# Side-chain edits to a minibinder against GlcG

The site on the GlcG protein posed a problem of mixed chemistry. Its helices presented glycine and alanines, which offer little for a partner to grip, alongside methionine, isoleucine and charged side chains of both signs. A binder had to cover the nonpolar surface without stripping water from charges that it could not pair.

Target sequence: MAGKVFRSSVKISRAQARQIVDGAFAMARARDMDPLTAFVMDGGGNMIAAEREDGCAPLRLPVSRGKAFAALGNGASSRTVGERNELRPAFLASVAAAADGQFVPVAGGVLILDLNDEVIGAVGISGASSDEDEQVAIAGIEAAGFKVGTAPD

Starting sequence of the 88-residue minibinder: SFVTGILVFLFSKNPKARAEALQTVIRSLEATRDDPPAQEQLLEMAFRALERYKKEAPDAVKEVLKIAIEEAGDTDIGKKLRKLLGSI

This is the structural model for those sequences.
Amino acid sequence: MAGKVFRSSVKISRAQARQIVDGAFAMARARDMDPLTAFVMDGGGNMIAAEREDGCAPLRLPVSRGKAFAALGNGASSRTVGERNELRPAFLASVAAAADGQFVPVAGGVLILDLNDEVIGAVGISGASSDEDEQVAIAGIEAAGFKVGTAPD
Amino acid sequence: SFVTGILVFLFSKNPKARAEALQTVIRSLEATRDDPPAQEQLLEMAFRALERYKKEAPDAVKEVLKIAIEEAGDTDIGKKLRKLLGSI
Repeated sequence: MAGKVFRSSVKISRAQARQIVDGAFAMARARDMDPLTAFVMDGGGNMIAAEREDGCAPLRLPVSRGKAFAALGNGASSRTVGERNELRPAFLASVAAAADGQFVPVAGGVLILDLNDEVIGAVGISGASSDEDEQVAIAGIEAAGFKVGTAPD
Repeated sequence: SFVTGILVFLFSKNPKARAEALQTVIRSLEATRDDPPAQEQLLEMAFRALERYKKEAPDAVKEVLKIAIEEAGDTDIGKKLRKLLGSI
């Protein structure tokens, strides 16, 4: 029998994470993209929601998580992280090891910002081209009413 | 959801899906008429999505803008929506 517990703070609710996933997949279906996997994490890198469309290959789950965490852990989109370090493959491999494999520095991972431009989570998408994955990540975040973070000025 | 309806209307090639999506957008705005803060939030969300896609789907963006402008009336968000329409 479970006792009473304190509750963790919530900045992205389960319902909001569902809106993110639904918005990303709606955009993907409207654009007739390959099937996707979406991963939504909070500011601590914890899963809030993850969903795989029918037919999406199973490796896309850890890839989508790795895109999200590459963004969250570095404060810029996974595209930006990859582009800033394109000449440093040994460094990127070291970061991937430090992140226990949760590091995929290519397009498709995007930060979720609140209205004060603070990072409250990240979305990772995998299944189509990296550019397409990023586009639907952005659409999903906006569908839930959050601001999108890619690179600060 | 409301923004999902906008996105399907902007990008789907299926006429039935587009029509259903637009009705969802319209019904959402109608459902918030007696809750001005909630409607303002929907209209701000619409503004951000329509601004992002105005070059990719300009005619569909204009259609949604006209609906949102009619609903917003003479408000601050209504002024932003009219300015966006004029930029297209």

All structures and binding effects described here came from computation, not measurement. In the starting model, the binder's first helix placed V3 against target E142 and A143, L7 against target A139, and F11 against target M27. On its third helix, M45 lay against target G145, R48 formed a hydrogen bond to that glycine's backbone, and Y53 rested on target M27. Binder R52 and E56 formed salt bridges with target E142 and R31, respectively.

A script chose the edits, all of which were in the binder. Each variant was built from, and compared with, the best design at that point, called the parent sequence.

## Positions facing target A26, M27 and E142

The V8I edit enlarged a first-helix valine that only grazed target A26. It was predicted to leave the stability of the complex about unchanged, and the parent sequence was kept. The variant could not be placed reliably on the target, so what the added carbon touched remained unknown.

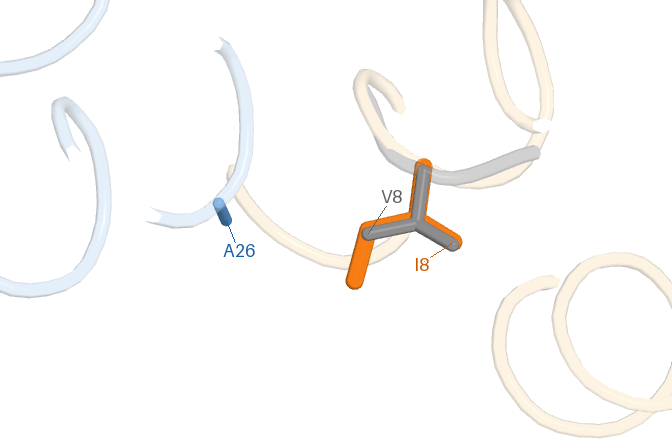
The V8I edit near target A26, with the old side chain in gray, the new one in orange and the target residue in blue. Each close-up shows one of several predicted models, with close polar atoms joined by dashes; the discussion ignores those that don't recur across predictions.

Y53R replaced the third-helix tyrosine that rested on target M27 with a long, positively charged side chain. The computed effect was strongly favorable for binding, and this variant became the parent sequence. R53 formed a salt bridge with target E142, while binder R52 stopped packing against that glutamate but kept its own salt bridge to it. The gain probably came from having adjacent arginines engage the same carboxylate.

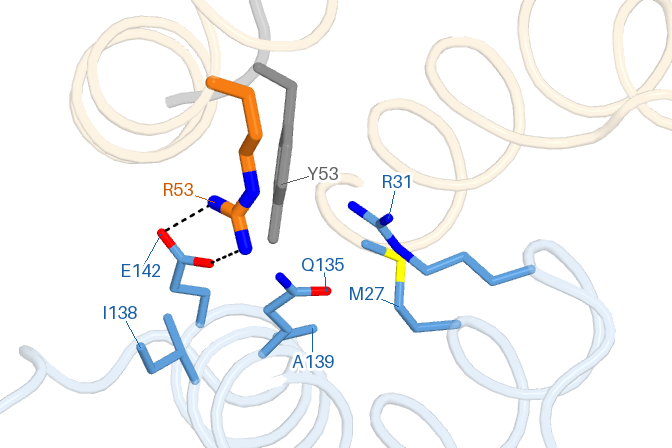
The Y53R edit with target M27, R31, Q135, I138, A139 and E142.

R53K exchanged that arginine, paired with target E142, for lysine. Modelled with the target, the variant appeared to be a much weaker binder and was not kept. No dependable binding geometry emerged. Positive charge alone seemed insufficient here, perhaps because lysine lacks the reach of arginine and its flat guanidinium group, which can donate several hydrogen bonds.

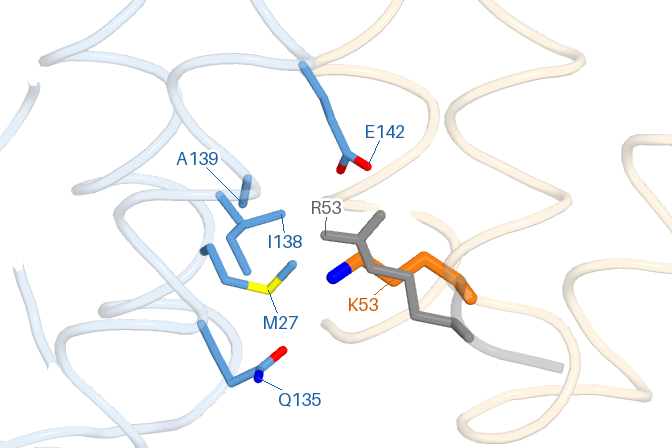
The R53K edit with target M27, Q135, I138, A139 and E142.

A49H put an imidazole ring in place of a third-helix alanine that lightly touched target E142. Set against the parent sequence, the variant was predicted to be a far weaker binder, and its position on the target was uncertain. Binder position 49 lay about one helical turn from R52 and R53, so a ring there may have crowded their approach to the glutamate.

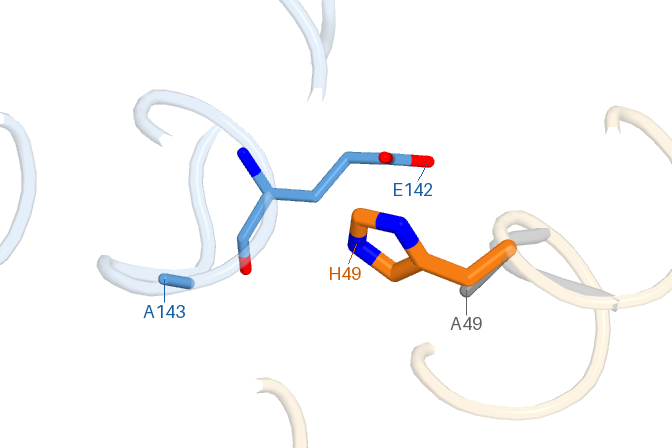
The A49H variant superimposed on the pose of the parent sequence, beside target E142 and A143.

## The binder's amino terminus and third helix

One variant combined S1L, T4F and R48K. In the parent sequence, S1 formed a hydrogen bond to the backbone of target A143, and T4 on the first helix brushed target G23, A26 and A143. Binder R48 by then made only marginal contact with target E142, G145 and K147. Predicted affinity fell sharply after these edits, and the model settled on no clear arrangement. Loss of the serine hydroxyl, the bulk of phenylalanine or the shorter lysine could each have contributed, but their effects could not be separated.

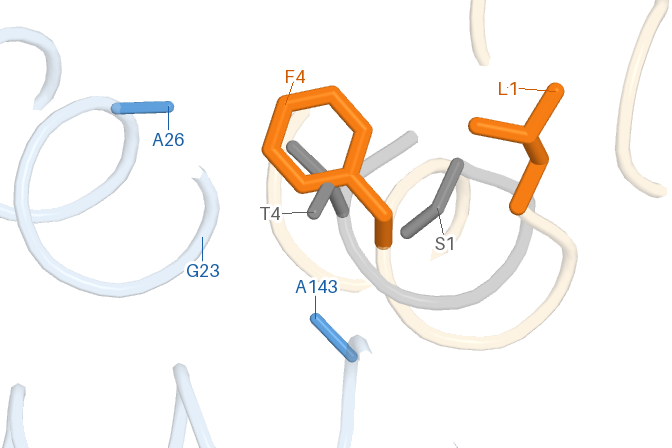
The T4F and S1L edits with target G23, A26 and A143.

R52H altered a third-helix arginine that lay against target I138 and V148 and formed a salt bridge with target E142. As a variant of the parent sequence, it was expected to bind much more weakly. H52 only skimmed target I138 and E142. Histidine is shorter and mostly uncharged at neutral pH, so it probably supplied neither the arginine's nonpolar packing nor its ion pair.

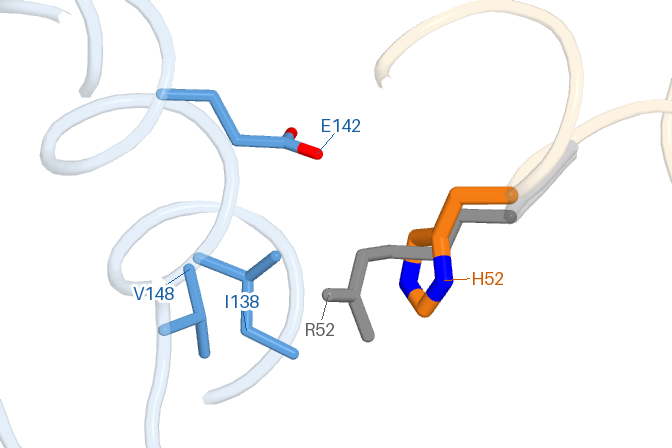
The R52H edit with target I138, E142 and V148.

Further along the same helix, E56Y substituted tyrosine for the glutamate that paired with target R31. The edit was computed to destabilize the complex greatly. Y56 had no persistent contact with the target. Loss of the salt bridge, with nothing gained in exchange, was a plausible cause, although the ring may have carried a cost of its own.

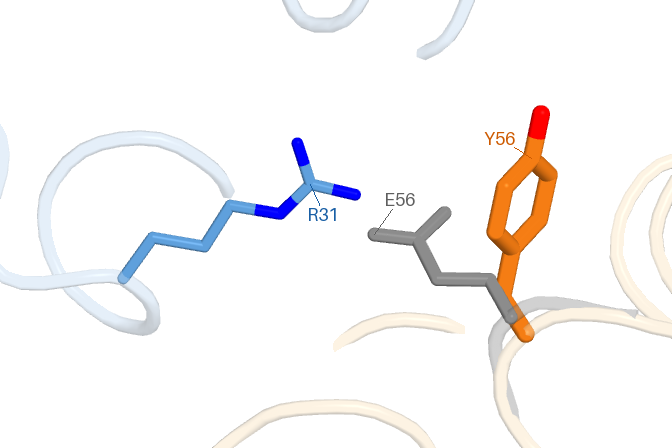
The E56Y edit with target R31.

## The binder's loop near target A30 and the third helix

K13H, M45Q and A49R were made together. Binder K13, in the loop after the first helix, just reached target A30, while M45 lay against target G145 and A49 grazed target E142. The predicted effect was highly unfavorable for binding, and the new contacts could not be assigned with confidence. Glutamine may have weakened a nonpolar contact, or arginine may have been too large for position 49, but no single edit could be blamed.

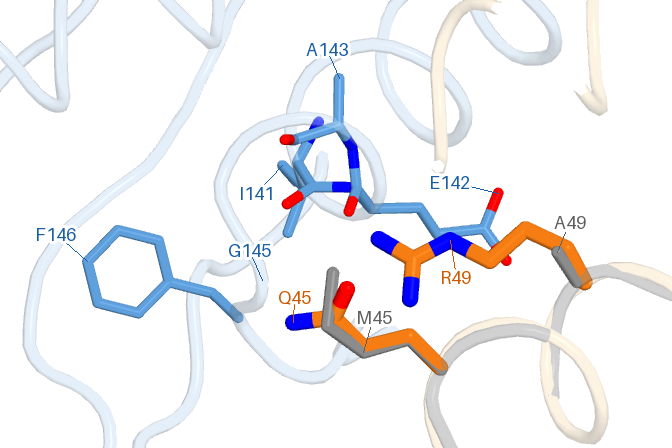
The M45Q and A49R edits, overlaid on the pose of the parent sequence, with target I141, E142, A143, G145 and F146.

S12F placed an aromatic ring on the same loop, where serine had made slight contact with target A30. In the modelled complex, the variant seemed a far weaker binder. F12 did settle against target A30, but binder F11 lost its packing against target R31. The ring may have displaced its neighbor or strained the loop, which would explain why an added contact brought no net benefit.

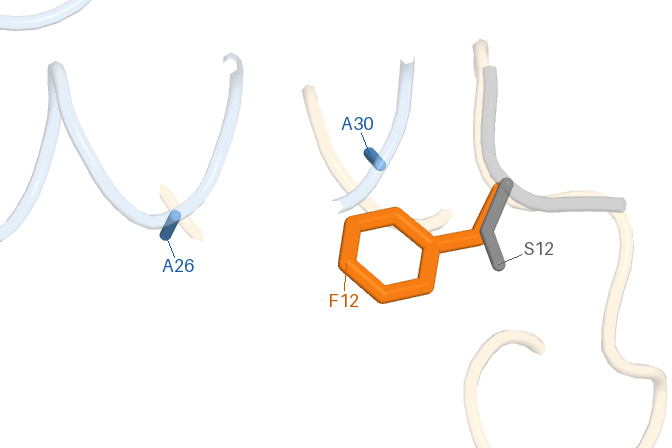
The S12F edit with target A26 and A30.

F47Y added a hydroxyl to a third-helix phenylalanine that had no lasting contact with the target. Compared with the parent sequence, the variant was predicted to be a roughly equivalent binder, and it was not adopted. Y47 also stayed clear of the target, which probably explained the lack of effect.

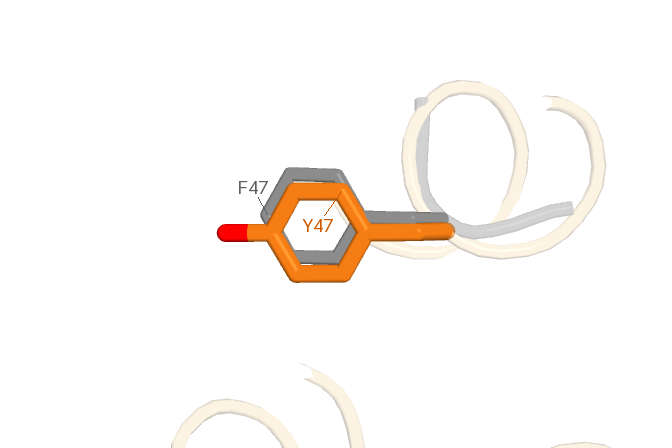
The F47Y edit, with no target residue near enough to be drawn.

## Positions along the target's helices

T4E, R53M and E56A together changed the threonine that brushed target G23, A26 and A143, the arginine paired with target E142, and the glutamate paired with target R31. Computed affinity dropped steeply relative to the parent sequence, and no reliable pose was found. Neither methionine nor alanine could form the earlier salt bridges, and E4 brought a charge toward a nonpolar patch. Any of these changes might have accounted for the loss.

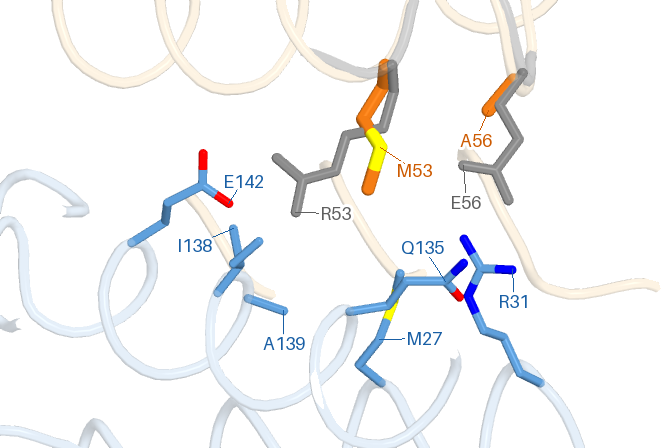
The R53M and E56A edits, laid onto the pose of the parent sequence, with target M27, R31, Q135, I138, A139 and E142.

Another variant carried F11W, S12A and E56D. Beforehand, F11 had rested on target M27 and R31, S12 had grazed target A30, and E56 had formed its salt bridge with target R31. This variant of the parent sequence was expected to be a weaker binder. W11 kept the phenylalanine's partners and also reached target Q135, A12 still grazed target A30, and D56 made no sustained contact. The shorter acid apparently failed to reach target R31, which may have outweighed the broader aromatic contact, although the edits were not tested singly.

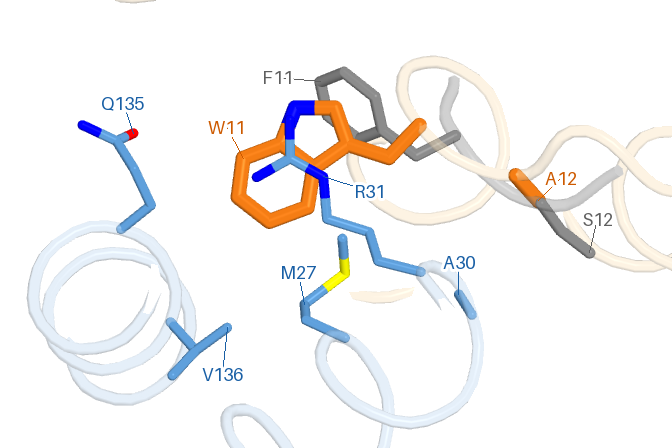
The F11W and S12A edits with target M27, A30, R31, Q135 and V136.

A49V introduced a branched side chain at the alanine that lightly touched target E142. It was predicted to destabilize the complex severely. V49 pressed against that glutamate, where it may have hindered pairing with the binder's arginines, and valine also suits helices less well than alanine. Together with the histidine and arginine variants, this suggested that position 49 had little room to spare.

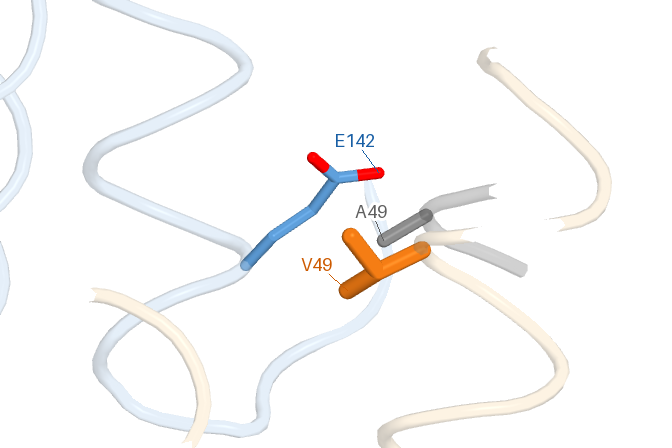
The A49V edit with target E142.

T4I, V8I and E70A were applied to a parent sequence that still differed from the start only by Y53R. Binder T4 brushed target G23, A26 and A143, whereas neither V8 nor E70, on the fourth helix, held a steady target contact in that model. The computed effect was favorable for binding, and the variant became the parent sequence, with all three edits carried forward.

I4 nestled against target G23, M27, A139 and A143, and I8 against target M27 and A30. Binder R48 gained packing against target K147, while F11 lost its contacts with target M27 and R31, and E56 lost its salt bridge. The isoleucines probably covered the nonpolar surface well enough to offset those losses. V8I alone had made little difference in the starting design, but no variant isolated T4I or E70A, so the credit belonged to the combination.

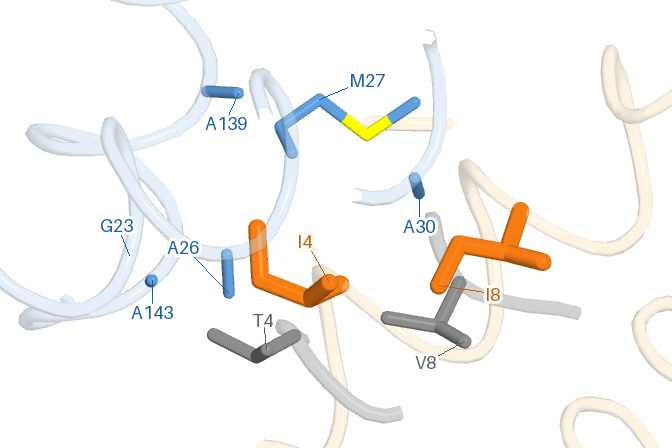
The T4I and V8I edits with target G23, A26, M27, A30, A139 and A143.

V3E, I8F and R52M were then combined. In the new parent sequence, V3 lay against target E142 and A143, I8 against target M27 and A30, and R52 against target I138 and V148 while pairing with target E142. When modelled with the target, the variant appeared to bind far more weakly and had no well-defined pose. Repulsion between E3 and target E142, crowding by F8 and loss of the R52 salt bridge were all possible reasons.

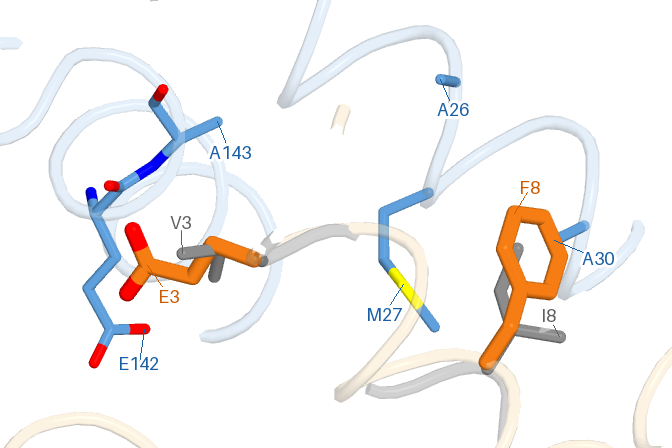
The I8F and V3E edits, superimposed on the pose of the parent sequence, with target A26, M27, A30, E142 and A143.

F47Y was also tried in this background, where the phenylalanine again lacked a stable target contact. Set against the parent sequence, the variant was predicted to bind about equally well and was not retained. The tyrosine likewise found no partner, consistent with a position outside the interface.

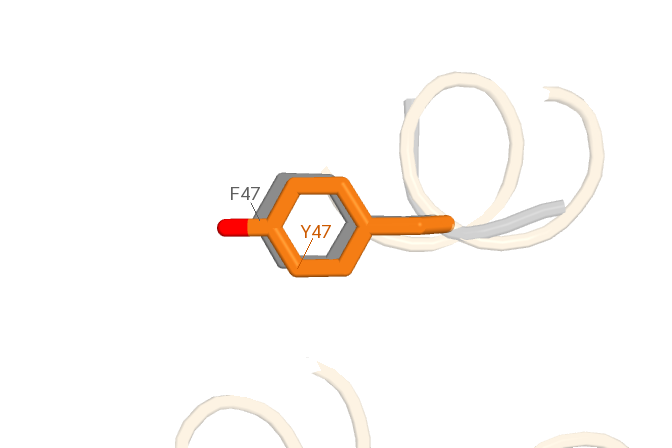
The F47Y edit, with no target residue within drawing range.

## The interface as a whole

The best design carried T4I, V8I, Y53R and E70A. It was predicted to bind far better than the starting design, and its interface was modelled with confidence.

Final sequence: SFVIGILIFLFSKNPKARAEALQTVIRSLEATRDDPPAQEQLLEMAFRALERRKKEAPDAVKEVLKIAIAEAGDTDIGKKLRKLLGSI

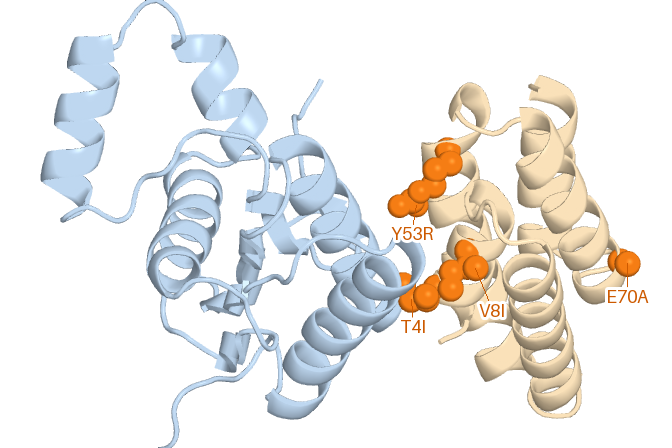
The whole final complex, with the target in pale blue, the binder in pale orange and the side chains that differ from the start as orange spheres.

The predictions favored a binder with aliphatic side chains on one helix and arginines on the other. On the first helix, I4, L7 and I8 covered target M27 and the small residues around it, while V3 lay against target E142 and A143. On the third, R52 and R53 both paired with target E142, and R52 also rested on target I138 and V148. Histidine at 52 and lysine at 53 were poor substitutes. Binder M45 and R48 extended the interface to target G145 and K147, although neither was tested alone.

The predictions disfavored enlarging binder A49 or placing phenylalanine at loop position 12. Acidic residues at binder positions 3 and 4 were also suspect, but appeared only alongside other edits. Glutamate was the safest residue tried at position 56, even though its salt bridge was absent from the final model, and position 47 accepted either phenylalanine or tyrosine. Overall, the models favored aliphatic cover over the target's nonpolar patch and an uncrowded pair of arginines at target E142.